Researcher: The surface this nanobody covers is a mostly helical patch, mixing hydrophobic and charged side chains, on a transposase DDE domain-containing protein from Rhodospirillales.

The target is: MLVLTRVKIGVGGHPIDDLVSDLFSDKAAAQIIGRDYIQSTRDPFTIRKKMDSLLQVISGYDAPTKKRTVKKLIKHDFITARVVIVNGWVLSETEVTLCTLALTS

The starting binder is: QVQLQESGGGLVQAGGSLRLSCAASGTIYRIDAGGWYRQAPGKERELVASIFLDDITFYADSVKGRFTISRDNAKNTVYLQMNSLKPEDTAVYYCAVFVPRRGPDEEGNTYWGQGTQVTVSS

Structure prediction before any mutation:
């Protein structure tokens, strides 16, 4: 995954880039998925709400706890069939939401 | 407490242009998504154009090449430039914006304007 584009000191650190690098081999690939997902839907406001909600859920946790929490959310999404197809890939809603968050870093 | 003020609608001849503005005021530190919807009598409200973050735009097929969405983050304002207007574009146009949460006790929310009438006469 390509490196963070935001300075932690200037914006309070950005745990999203760490989460993206742990789940995807390439931040640019995550950004491509995120952009394609937004463009495949006619409901950008629901996507934006999900981005905000994910940040809220992990707010205040240290990096290991954020990673653990996100992995639990991904597993729960698959168990409850909260999945989407983007570019032929089956992704959990949490994973694709992380991809959209990668566009903000 | 976010309020949206839409302006720029009205009556225009076919082939003409209008520029809609949607100014957000109140407790806002940024807008992360903006969009324009429209609703003609007897029809469902439809997304006309949206701008997500700074550069991801969407346009309904019926307006591609004629309408341009943009925003001015310093003014918290979203615009819709409507060119080559057709009678089929006659509708009430509604602005929507998403304002992200500022802290853990708040939610990010979508806010809607009251609507502005656009009437295109032939």

Modeller: All structures and binding outcomes here are computed, not measured. Numbering runs sequentially along each chain, without an antibody scheme.

Researcher: In the binder's CDR2, Phe52 touches target Ile38, Arg48 and Met51, and Leu53 touches target Leu103 and Thr104. What are phenylalanine 52 to leucine and leucine 53 to glutamine likely to do to binding?

Modeller: Likely diminish it. No reliable binding arrangement emerges. Both mutations reduce hydrophobic surface, which may matter, but their effects can't be separated.

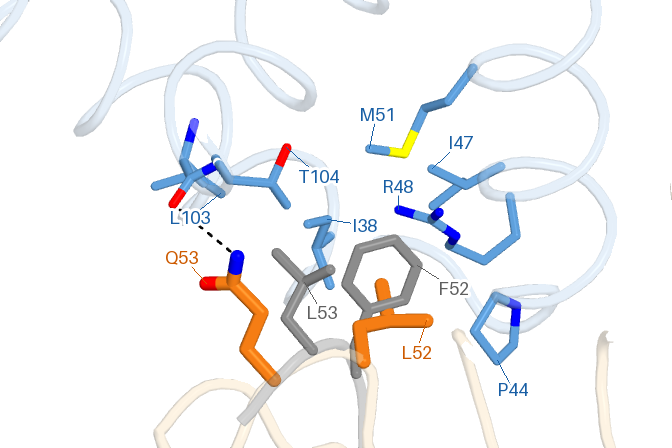
Phenylalanine 52 to leucine and leucine 53 to glutamine, with old side chains gray, new ones orange, and target residues including Ile38, Met51 and Leu103 blue. Dashes in these pictures mark polar contacts in a single prediction; the text goes by what most predictions agree on, which may be fewer bonds.

Researcher: I need a binder at least as good as the running best. Does aspartate 32 to tyrosine with phenylalanine 52 to tyrosine qualify? Asp32, in CDR1, forms a salt bridge with target Arg48.

Modeller: No, it is predicted to fall far short, and its placement is uncertain. Losing the charge pair or burying a hydroxyl at position 52 could be responsible.

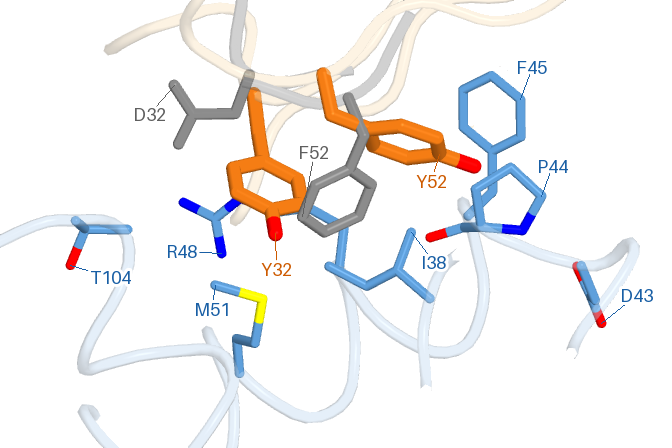
Aspartate 32 and phenylalanine 52 to tyrosine, overlaid on the earlier pose near target Ile38, Arg48 and Met51.

Researcher: Ala33 in CDR1 touches target Phe45. Does alanine 33 to leucine hurt binding?

Modeller: No, it greatly helps predicted binding, and this becomes the running best. Leucine reaches target Pro44 and Arg48 as well as Phe45, probably filling space that alanine leaves empty. Binder Phe52 also picks up target Leu103.

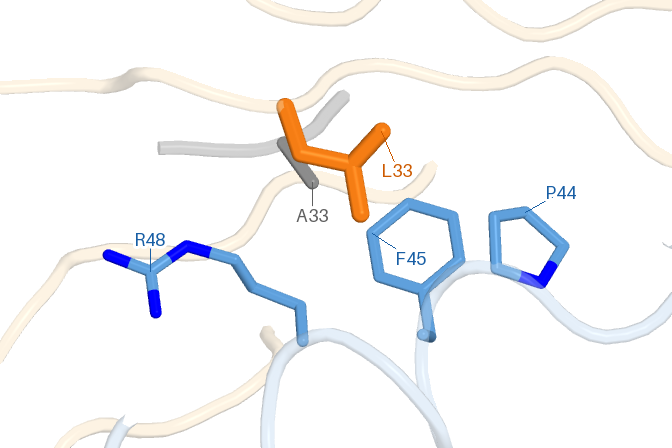
Alanine 33 to leucine, beside target Pro44, Phe45 and Arg48.

Researcher: In CDR2, Asp54 has no lasting contact, while Asp55 pairs with target Arg35. What should aspartate 54 to asparagine and aspartate 55 to glycine do?

Modeller: Likely enhance binding greatly, so both join Leu33 in the running best. Asn54 hydrogen-bonds to target Leu103's backbone and rests against Thr104, while Gly55 gives up the salt bridge. Nearby contacts shift, with binder Phe58 gaining target Arg35 and Ile38. A less charged, more flexible loop may settle better, though neither mutation earns the credit alone.

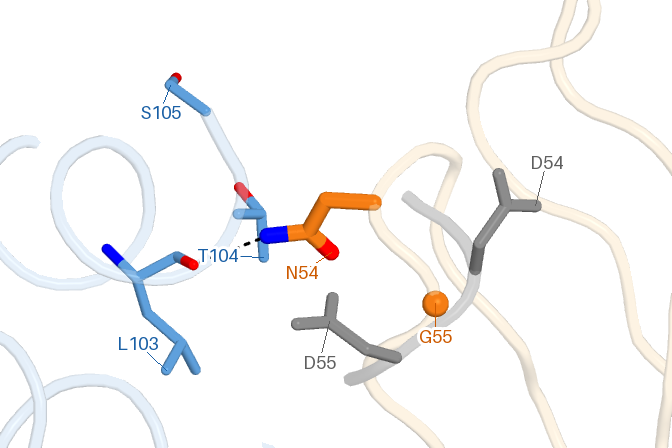
Aspartate 54 to asparagine and aspartate 55 to glycine near target Leu103, Thr104 and Ser105, with the old binder overlaid on the new pose.

Researcher: In CDR3, Phe98 lies against target Phe45, Arg48, Lys49 and Asp52, and Arg101 contacts target Asp52 and Gln56. Does phenylalanine 98 to tyrosine with arginine 101 to threonine clear the bar?

Modeller: Yes, its predicted binding roughly matches the running best, which stays. Tyr98 keeps the ring's contacts and hydrogen-bonds to target Asp52, but Thr101 disengages and binder Asp32 loses its salt bridge. Gains and losses may cancel.

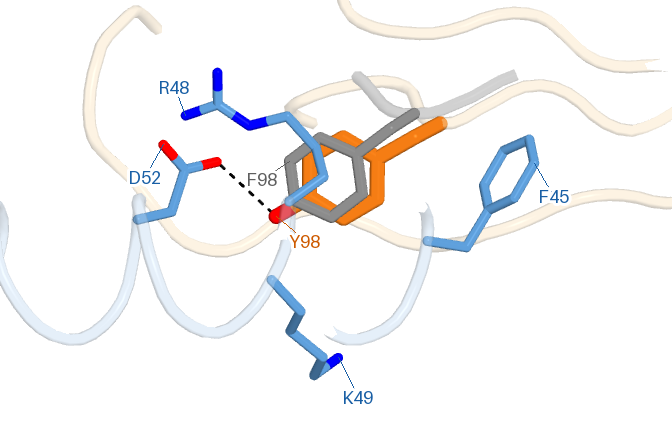
Phenylalanine 98 to tyrosine, among target Phe45, Arg48, Lys49 and Asp52.

Researcher: Phe58 in CDR2 covers target Arg35, Ile38 and Gln39, and Glu106 in CDR3 grazes target Gln56. Do phenylalanine 58 to proline and glutamate 106 to glycine hurt?

Modeller: Yes, predicted binding suffers badly. Pro58 trades target Arg35 for Thr41, binder Asn54 loses its contacts, and Gly106 remains peripheral. Proline may distort CDR2, although this design doesn't isolate it.

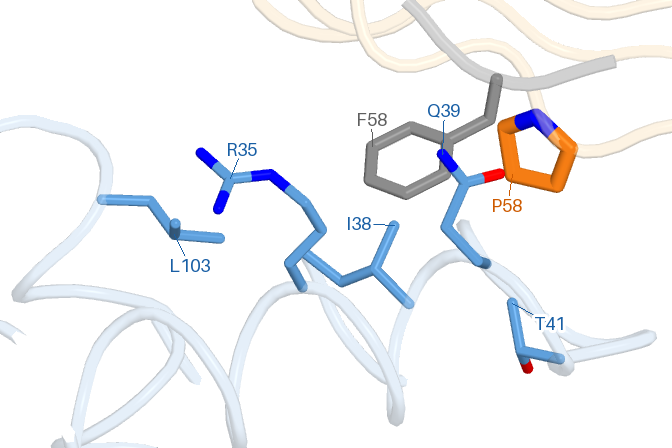
Phenylalanine 58 to proline, near target Arg35, Ile38, Gln39 and Thr41.

Researcher: What is replacing that same ring, phenylalanine 58 to methionine, likely to do?

Modeller: Likely diminish binding. Methionine keeps target Arg35 and Ile38 but misses Gln39. A flexible chain probably covers this helix less well than a flat ring.

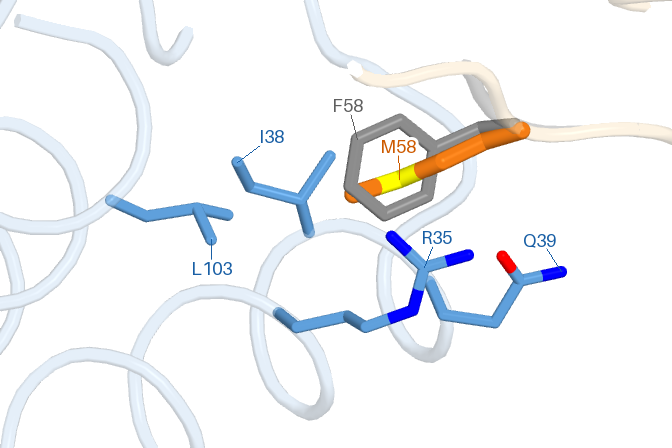
Phenylalanine 58 to methionine, beside target Arg35, Ile38 and Gln39.

Researcher: Ala96 in CDR3 touches target Phe45. Is alanine 96 to phenylalanine at least as good as the running best?

Modeller: No, it falls far short in the predictions, with no dependable fit. There is probably no room for another ring there.

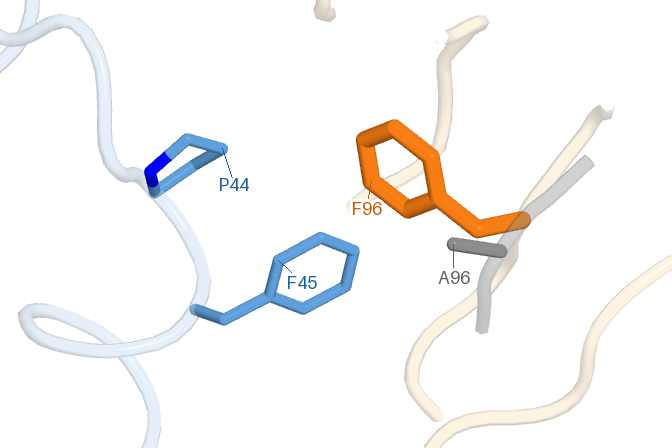
Alanine 96 to phenylalanine, near target Pro44 and Phe45.

Researcher: Binder Leu33 sits against target Pro44, Phe45 and Arg48. Does leucine 33 to phenylalanine hurt?

Modeller: Yes, modelled binding drops sharply, and the binder can't be placed confidently. The space seems to reward something larger than alanine without accommodating a rigid ring.

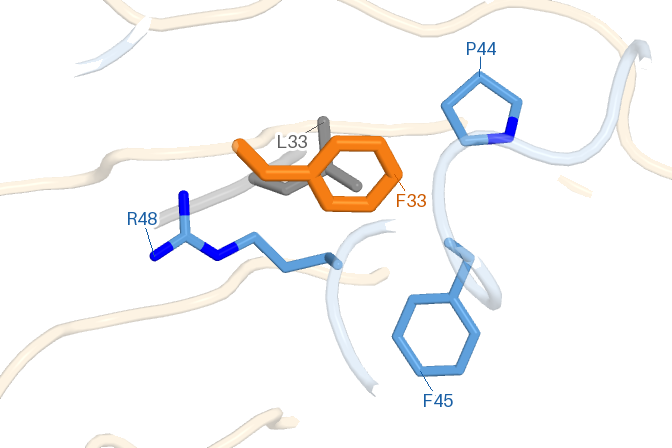
Leucine 33 to phenylalanine, beside target Pro44, Phe45 and Arg48.

Researcher: Binder Asn54 holds target Leu103 and Thr104, and Phe58 covers the helix around target Ile38. What should asparagine 54 to threonine with phenylalanine 58 to methionine do?

Modeller: Likely diminish binding greatly. Thr54 touches target Thr104 and Ser105 without the backbone hydrogen bond, and Met58 meets target Ile38, Gln39 and Pro44. The drop exceeds that for methionine alone, suggesting asparagine's bond matters.

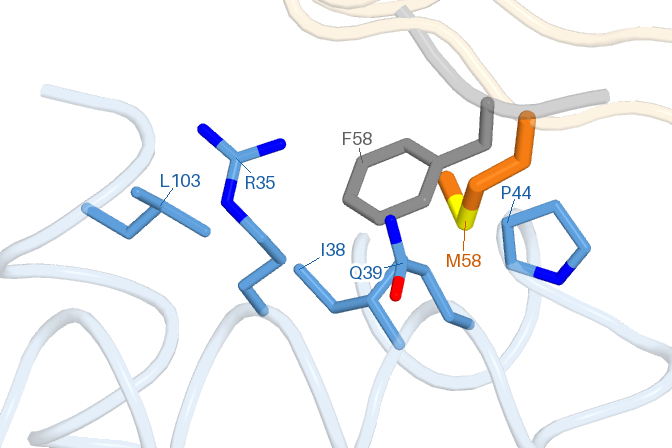
Phenylalanine 58 to methionine, near target Ile38, Gln39 and Pro44.

Researcher: In CDR3, Pro100 skims target Arg48 and Asp52, and Arg101 bonds through its backbone to that aspartate. Does proline 100 to glutamine with arginine 101 to lysine clear the bar?

Modeller: Yes, it is predicted to match the running best, without replacing it. Gln100 only brushes target Asp52, and Lys101 makes no lasting contact. A new hydrogen bond from binder Asp105's backbone to target Gln56 may compensate.

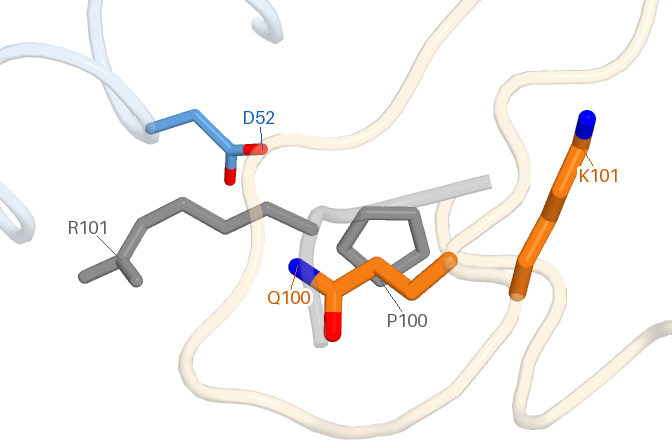
Proline 100 to glutamine and arginine 101 to lysine near target Asp52, with the old binder overlaid on the new pose.

Researcher: In CDR2, Phe52 now contacts target Ile38, Met51 and Thr104, and Ile56 contacts target Leu103. Do phenylalanine 52 to leucine and isoleucine 56 to leucine hurt?

Modeller: Yes, predicted binding is much weaker. Leu56 keeps its partner, but Leu52 hardly reaches the target, and binder Asn54 loses target Thr104. The missing ring is the likelier cause, though it isn't isolated.

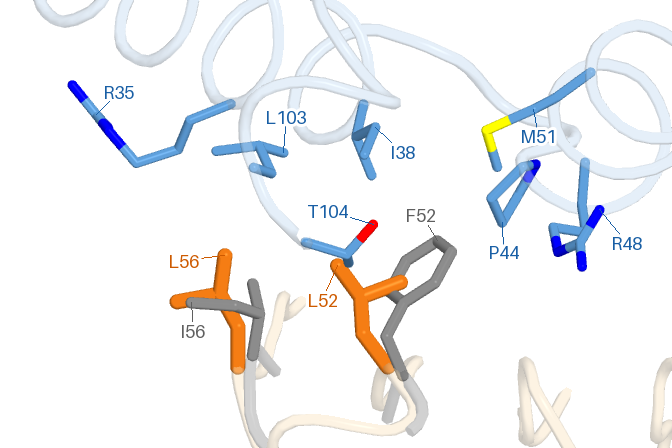
Phenylalanine 52 and isoleucine 56 to leucine, near target Ile38, Met51, Leu103 and Thr104.

Researcher: Binder Glu106 only grazes target Gln56. What's glutamate 106 to leucine likely to do to binding?

Modeller: Likely nothing, so the running best stays. Leucine finds no steady partner, probably because this position faces solvent.

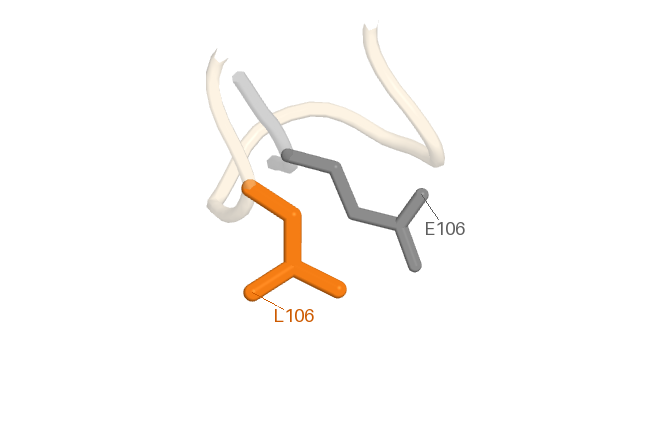
Glutamate 106 to leucine, with no target residue close enough to draw.

Researcher: Glu107 in CDR3 forms a salt bridge with target Lys49. Does glutamate 107 to isoleucine, with the lightly engaged proline 100 to glycine, meet the bar?

Modeller: Yes, computed binding is about level, and neither is carried forward. Gly100 sits free, while Ile107 lies against target Lys49, Asp52, Ser53 and Gln56. That packing may offset the lost salt bridge.

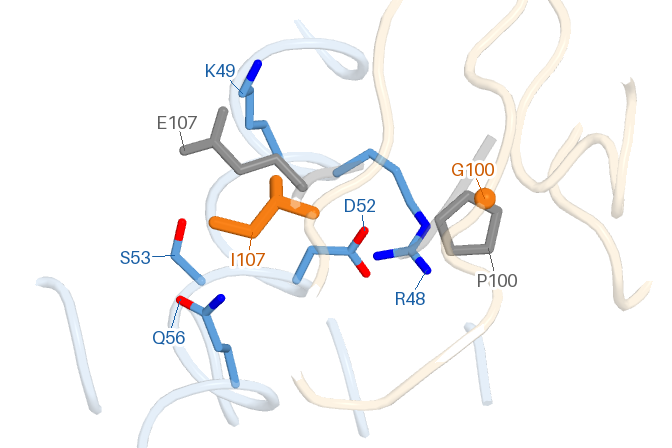
Glutamate 107 to isoleucine and proline 100 to glycine, near target Lys49, Asp52, Ser53 and Gln56.

Researcher: Back beside target Phe45, does alanine 96 to tryptophan hurt?

Modeller: Yes, it severely hurts predicted binding, leaving no trustworthy arrangement. As with phenylalanine, crowding is the probable reason.

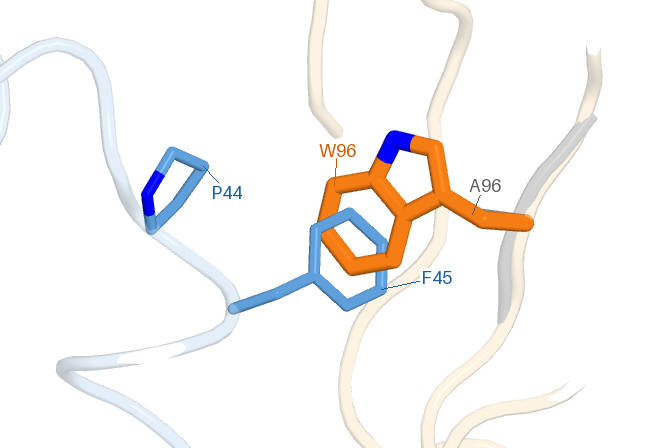
Alanine 96 to tryptophan, overlaid on the earlier pose beside target Pro44 and Phe45.

Researcher: Tyr59 in CDR2 hydrogen-bonds through its backbone to target Gln39. What should tyrosine 59 to asparagine do?

Modeller: Likely nothing to binding, and it isn't kept. The bond persists, presumably because it needs no particular side chain.

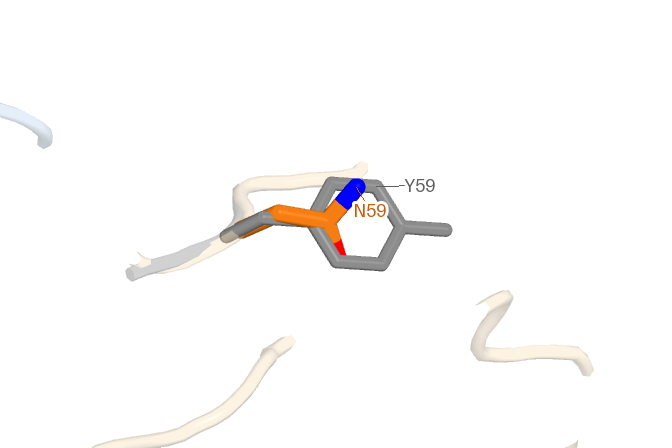
Tyrosine 59 to asparagine, with no target residue near enough to show.

Researcher: Which design is best overall?

Modeller: The one combining alanine 33 to leucine, aspartate 54 to asparagine and aspartate 55 to glycine. It is predicted to bind far better than the start, with a confidently modelled interface.

Its sequence is: QVQLQESGGGLVQAGGSLRLSCAASGTIYRIDLGGWYRQAPGKERELVASIFLNGITFYADSVKGRFTISRDNAKNTVYLQMNSLKPEDTAVYYCAVFVPRRGPDEEGNTYWGQGTQVTVSS

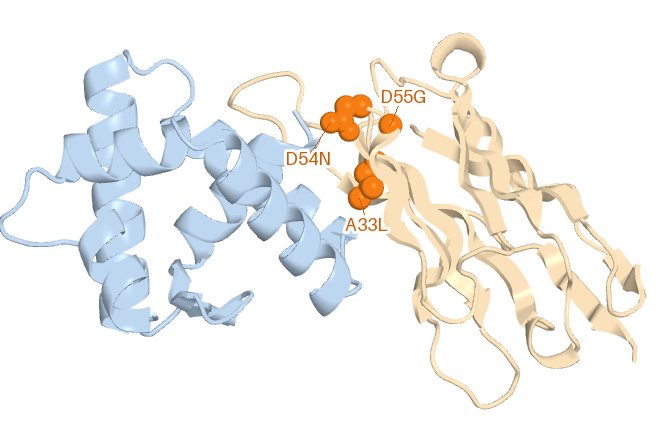
The whole final complex, with the target pale blue, the binder pale orange and the mutated side chains as orange spheres.

Researcher: What does this target want from a binder?

Modeller: The predictions favor a snug hydrophobic socket around target Phe45, lined by binder Leu33, Tyr37, Ala96, Phe98 and Thr110. Position 33 does best with a medium aliphatic side chain and position 96 with a small one. Avoid aromatic rings at either.

In CDR2, they favor phenylalanine at 58, and probably at 52, against target Ile38, although 52 never changes alone. They also favor Asn54, bonded to target Leu103's backbone, together with Gly55. Designs that replace either ring or the asparagine all fare worse.

Binder Asp32, Asp61 and Glu107 pair with target Arg48, Arg42 and Lys49, respectively, but designs lacking the first or last bridge can hold level. Binder positions 59, 100, 101, 106 and 107 tolerate the mutations tried, without gain. The predictions favor fitting the core closely over adjusting that rim.